# An antibody Fv against a HicB family antitoxin

The surface we are looking at has two parts: a helical face, where acidic side chains flank a phenylalanine, and a neighbouring stretch of strand and loop. It belongs to a bacterial HicB family antitoxin from a type II toxin-antitoxin system, and the binder covering it is an antibody Fv.

Target: MKRFLVIIEQGKDNFSAYAPDLPGCVATGATYDDTLATMYEAIEFHLEAMIEDGEEIPSSPFSMTAYLAVPEPALRKAA

Starting Fv: VH: QVQLQQPGAEVVKPGASVRLSCKASGYTFLKSDINWVKQRPGQGLEWIGNIDLYKDYTNHNEKFKSKATLTADTSSSTAYMQLSSLTSDDSAVYYCARRRIGSLSKVYWGQGTTLTVSS VL: DVQMTQSPASLSVSVGETVTITCRASENIGYFLAWYQQKQGKSPQLLVYAADQLAAGVPSRFSGSGSGTQYSLKINSLQSEDFGSYYCQHLKGNPYTFGSGTKLEIK

Every structure and outcome here was computed, and none was measured. H: and L: mark the binder's heavy and light chains, numbered sequentially along each; residues without a prefix are the target's.

At the start, the heavy chain lay against F45 and formed salt bridges to E41, E48, E52 and D53, while its CDR-H3 backbone hydrogen-bonded to G24 and V26. The light chain covered S16, Y18 and P23 through T28. Each trial was compared with the reference, the best design up to that point.

## Trial 1: H:Y54I + H:K55Y + L:Q53M

H:Y54I + H:K55Y + L:Q53M was predicted to weaken binding. H:Y54 had rested on F45, H:K55 had bonded to T38 and E41, and L:Q53 had touched P23. The variant could not be placed reliably, but tyrosine lacks the charge for the E41 salt bridge, which may have contributed.

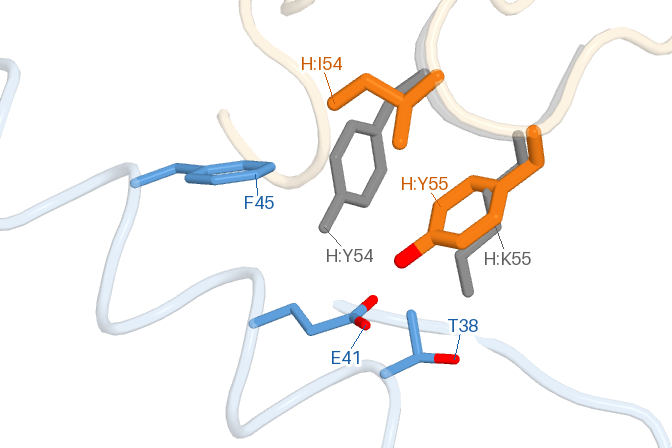
H:K55Y and H:Y54I laid onto the earlier pose near T38, E41 and F45, with old side chains gray, new ones orange and target residues blue. Only one of the repeated predictions is pictured each time, with dashes for its possible hydrogen bonds; the description keeps to bonds found in a majority of the models.

## Trial 2: L:Y49I + L:Q53V

With L:Y49I + L:Q53V, the modelled interface deteriorated. Framework residue L:Y49 had covered P23 and G24, with L:Q53 beside it on P23. Shorter, branched side chains may not reach this loop, though the new pose was too uncertain to tell.

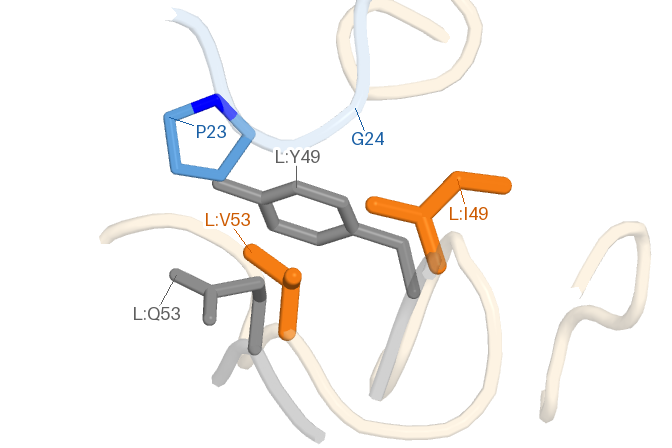
L:Y49I and L:Q53V beside P23 and G24.

## Trial 3: H:Y54N + L:F32P

H:Y54N + L:F32P was expected to hurt. It removed one aromatic ring from F45 and another from S16, V26 and T28. No dependable pose emerged; proline might also have distorted CDR-L1.

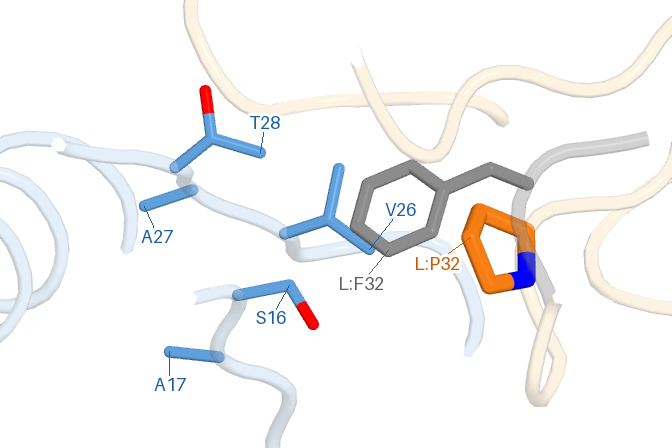
L:F32P near S16, V26 and T28.

## Trial 4: H:R100N + H:L104Y + H:K106I

The predicted effect of H:R100N + H:L104Y + H:K106I was negative. These CDR-H3 mutations removed the charges paired with E52 and D53 and enlarged the leucine lying on G24 and V26. Either change could have mattered, and the new contacts were unresolved.

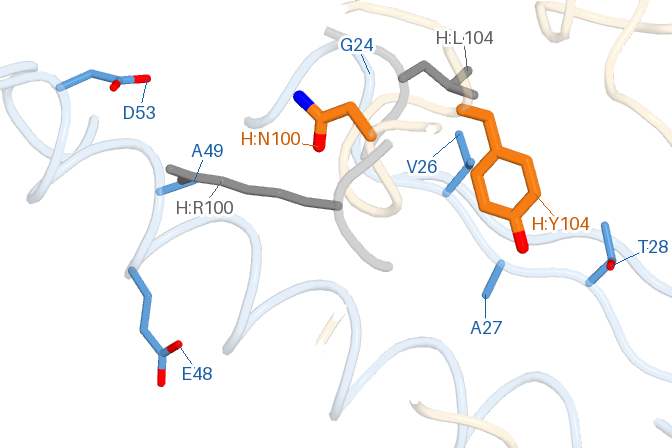
H:L104Y and H:R100N laid onto the earlier pose near G24, V26, A49 and D53.

## Trial 5: H:G102T + H:S103L + L:Y49N

H:G102T + H:S103L + L:Y49N was predicted to weaken binding. H:G102 had paired its backbone with V26, and H:S103 had hydrogen-bonded to H46. That serine's hydroxyl was now gone, as was the ring over P23 and G24, but without a trustworthy pose the cause stayed open.

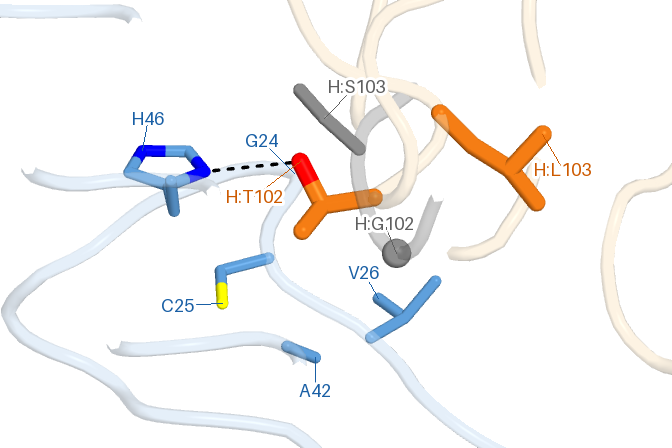
H:G102T and H:S103L near V26, A42 and H46.

## Trial 6: H:G102Y + L:F32Y

With H:G102Y + L:F32Y, the modelled interface improved greatly. H:Y102 kept the backbone bond to V26, while its ring lay against T38, E41, A42 and F45 and it hydrogen-bonded to E41. It seems to have filled space that glycine left empty. L:Y32 stayed on V26 and traded packing against S16 and T28 for a hydrogen bond to S16.

Nearby, H:Y54 gained packing and a hydrogen bond with E41, while the bonds from H:S103 to H46 and from L:K92 to S16 disappeared. Neither mutation was tested alone, so they share the credit. Both were carried forward in the new reference.

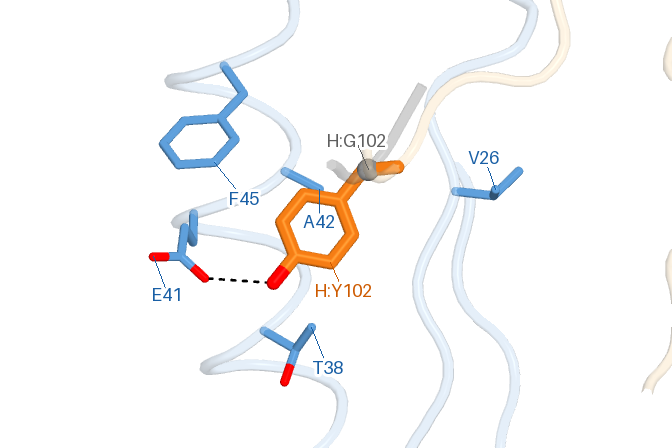
H:G102Y among V26, T38, E41, A42 and F45.

## Trial 7: H:Y54K + H:S103Q

H:Y54K + H:S103Q was expected to hurt badly. H:Y54 had engaged both E41 and F45, whereas H:S103 only grazed G24 and H46. Lysine might complement E41, but it offers F45 no ring, and glutamine may have crowded the loop. Neither could be positioned with confidence.

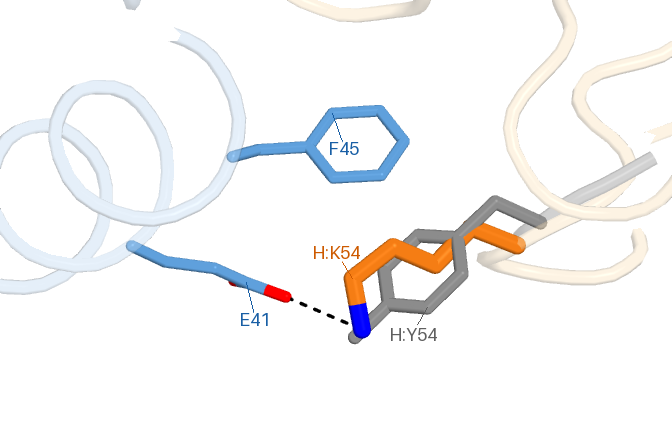
H:Y54K beside E41 and F45.

## Trial 8: H:L104Y + L:Y32H + L:Y49T

For H:L104Y + L:Y32H + L:Y49T, the predicted effect was strongly negative. The original side chains had together covered S16, P23, G24 and V26. Enlarging one and shrinking the others plausibly spoiled that fit, though the model settled on no clear arrangement.

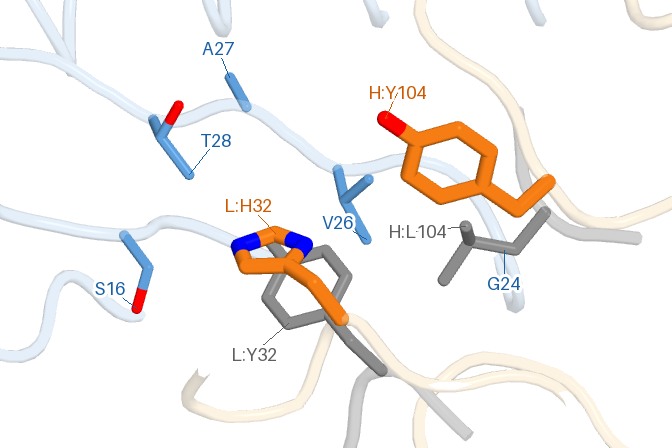
L:Y32H and H:L104Y near S16, G24 and V26.

## Trial 9: H:S103H + H:L104I

H:S103H + H:L104I was predicted to weaken binding sharply. Locally, little looked amiss: histidine packed against H46, and isoleucine kept leucine's contacts with G24 and V26, backbone bond included. However, L:Y31 lost its packing on Y18 and V26 and a hydrogen bond to the A17 backbone. Perhaps reshaping CDR-H3 shifted the light chain.

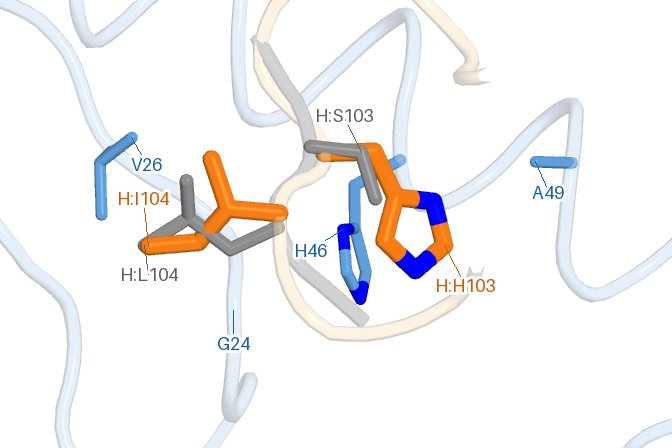
H:L104I and H:S103H near G24, V26 and H46.

## Trial 10: H:R100E + H:Y102E + H:K106R

The modelled interface deteriorated severely with H:R100E + H:Y102E + H:K106R. H:R100 had paired with E52 and D53, H:K106 with D53 and E55, and H:Y102 had lain against the helix. Although the pose was undetermined, glutamates facing this acidic surface would probably be repelled. The conservative arginine mutation could not be judged separately.

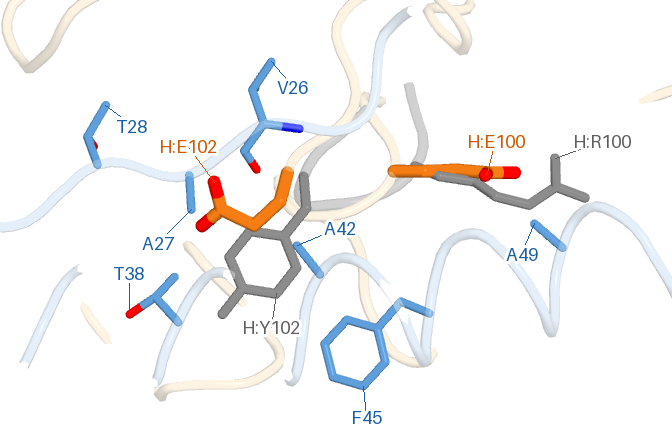
H:Y102E and H:R100E near V26, T38, A42, F45 and A49.

## Trial 11: L:Y31L + L:Y49M

L:Y31L + L:Y49M was expected to hurt considerably. One tyrosine had contacted A17, Y18 and V26, the other P23 and G24. Their replacements were hydrophobic but had neither ring nor hydroxyl, a possible explanation that the unreliable pose could not confirm.

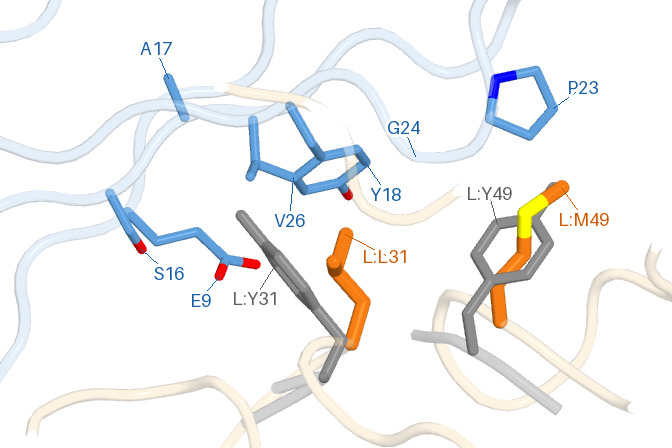
L:Y31L and L:Y49M near A17, Y18, P23, G24 and V26.

## Trial 12: H:L104N + L:Y31L + L:Y49F

H:L104N + L:Y31L + L:Y49F had a large negative predicted effect. L:F49 preserved the contacts with P23 and G24. H:N104 held the backbone bond to G24 but no longer packed against G24 or V26, and L:L31 retained Y18 while losing A17 and V26. Thinner coverage of this patch was a likely cause.

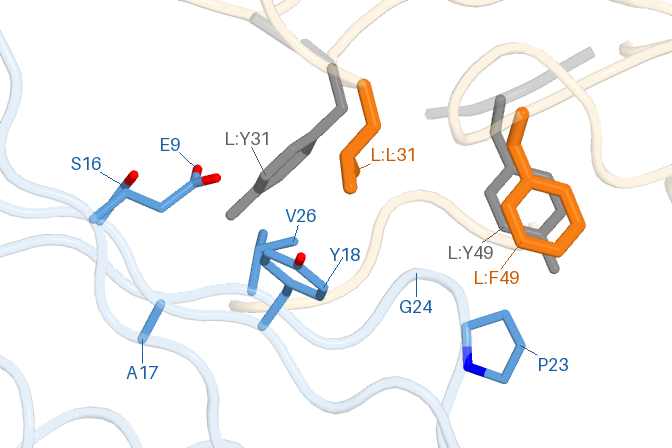
L:Y31L and L:Y49F near A17, Y18, P23, G24 and V26.

## Trial 13: H:Y54G + H:Y102K

H:Y54G + H:Y102K was predicted to weaken binding greatly. Both tyrosines had packed against E41 and F45 and hydrogen-bonded to E41. The variant found no convincing placement, suggesting that a positive charge could not make up for losing both rings.

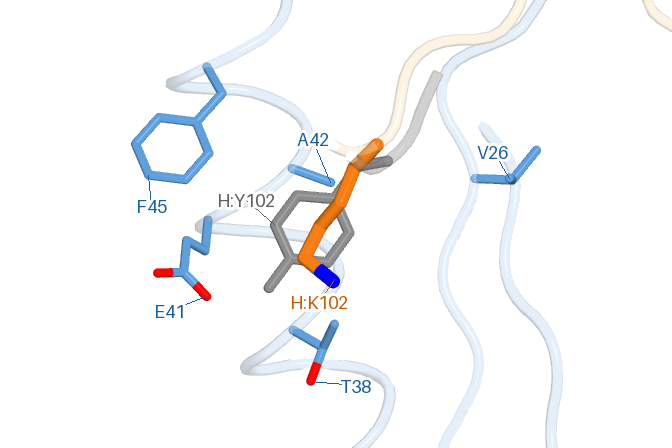
H:Y102K near V26, T38, E41, A42 and F45.

## Trial 14: H:Y54R + H:R100Y

With H:Y54R + H:R100Y, the modelled interface deteriorated. H:R54 stayed on F45 and formed a salt bridge with E41. H:Y100 stayed on A49 but exchanged the salt bridges to E52 and D53 for a hydrogen bond to E52.

H:Y27 and H:T28 gained contacts with E52, and H:K31 packed against E48. Meanwhile, L:Y31 let go of A17 and Y18, and L:Y32 lost its bond to S16. The gains along the helix apparently did not repay these losses.

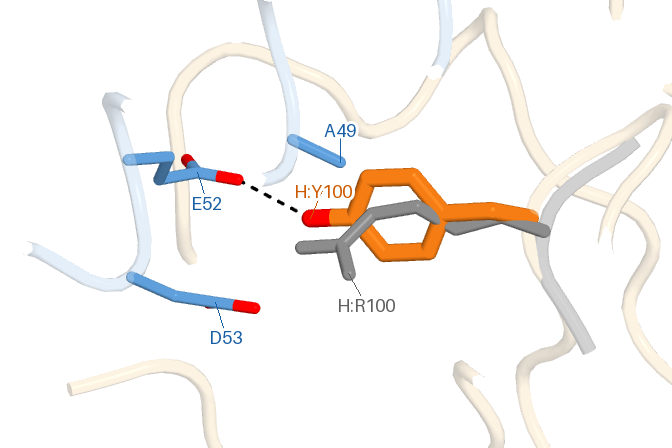
H:R100Y near A49, E52 and D53.

## Trial 15: H:K31R + H:D33I + H:D52N

H:K31R + H:D33I + H:D52N was predicted to strengthen binding. Like the lysine before it, H:R31 lay on F45 and paired with E48. H:33 and H:52 made no lasting target contact before or after, and L:Y31 lost its packing on V26.

So the contacts did not explain the gain. Removing two aspartates may have eased repulsion from the acidic helix, but no mutation was isolated. All three were kept in the new reference.

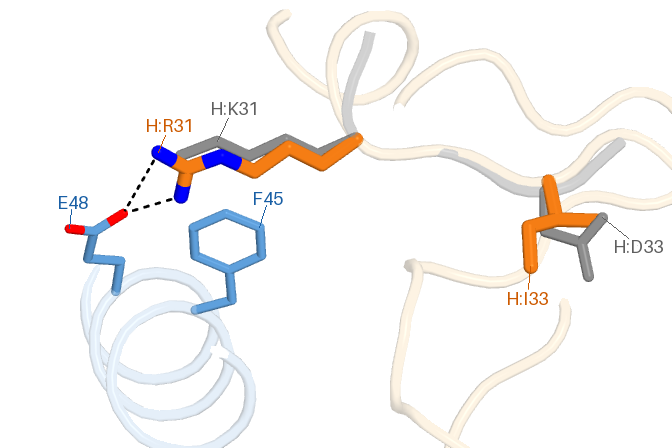
H:K31R and H:D33I, with F45 and E48.

## The final design and what the target favors

The best design overall carried H:K31R + H:D33I + H:D52N + H:G102Y + L:F32Y. It was predicted to bind far more strongly than the start, with moderate confidence in the modelled interface.

Final Fv: VH: QVQLQQPGAEVVKPGASVRLSCKASGYTFLRSIINWVKQRPGQGLEWIGNINLYKDYTNHNEKFKSKATLTADTSSSTAYMQLSSLTSDDSAVYYCARRRIYSLSKVYWGQGTTLTVSS VL: DVQMTQSPASLSVSVGETVTITCRASENIGYYLAWYQQKQGKSPQLLVYAADQLAAGVPSRFSGSGSGTQYSLKINSLQSEDFGSYYCQHLKGNPYTFGSGTKLEIK

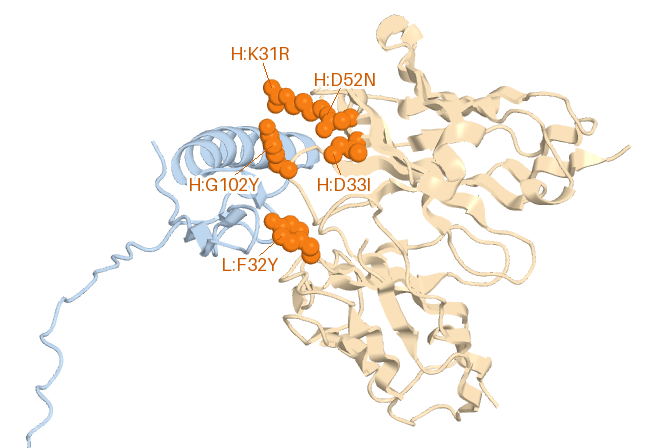
The whole final complex, with the target pale blue, the binder pale orange and side chains that differ from the start as orange spheres.

What should we take away? Since mutations always came in groups, the lessons for single positions are inferences. On the helix, the predictions favor tyrosines at H:54 and H:102, which can both cover F45 and hydrogen-bond to E41, supported by hydrophobic H:I101. They favor positive side chains at H:31, H:100 and H:106, facing E48, E52, D53 and E55.

On the strand and loop, they favor CDR-H3 backbone bonds to G24 and V26, a small residue at H:103 and leucine at H:104. Light-chain tyrosines complete the cover: L:Y31 on Y18, L:Y32 on S16 and V26, and L:Y49 on P23 and G24.

The predictions argue against placing acidic residues near the helix, stripping away these aromatic rings, or gaining a local contact at the expense of the light chain's hold on the strand.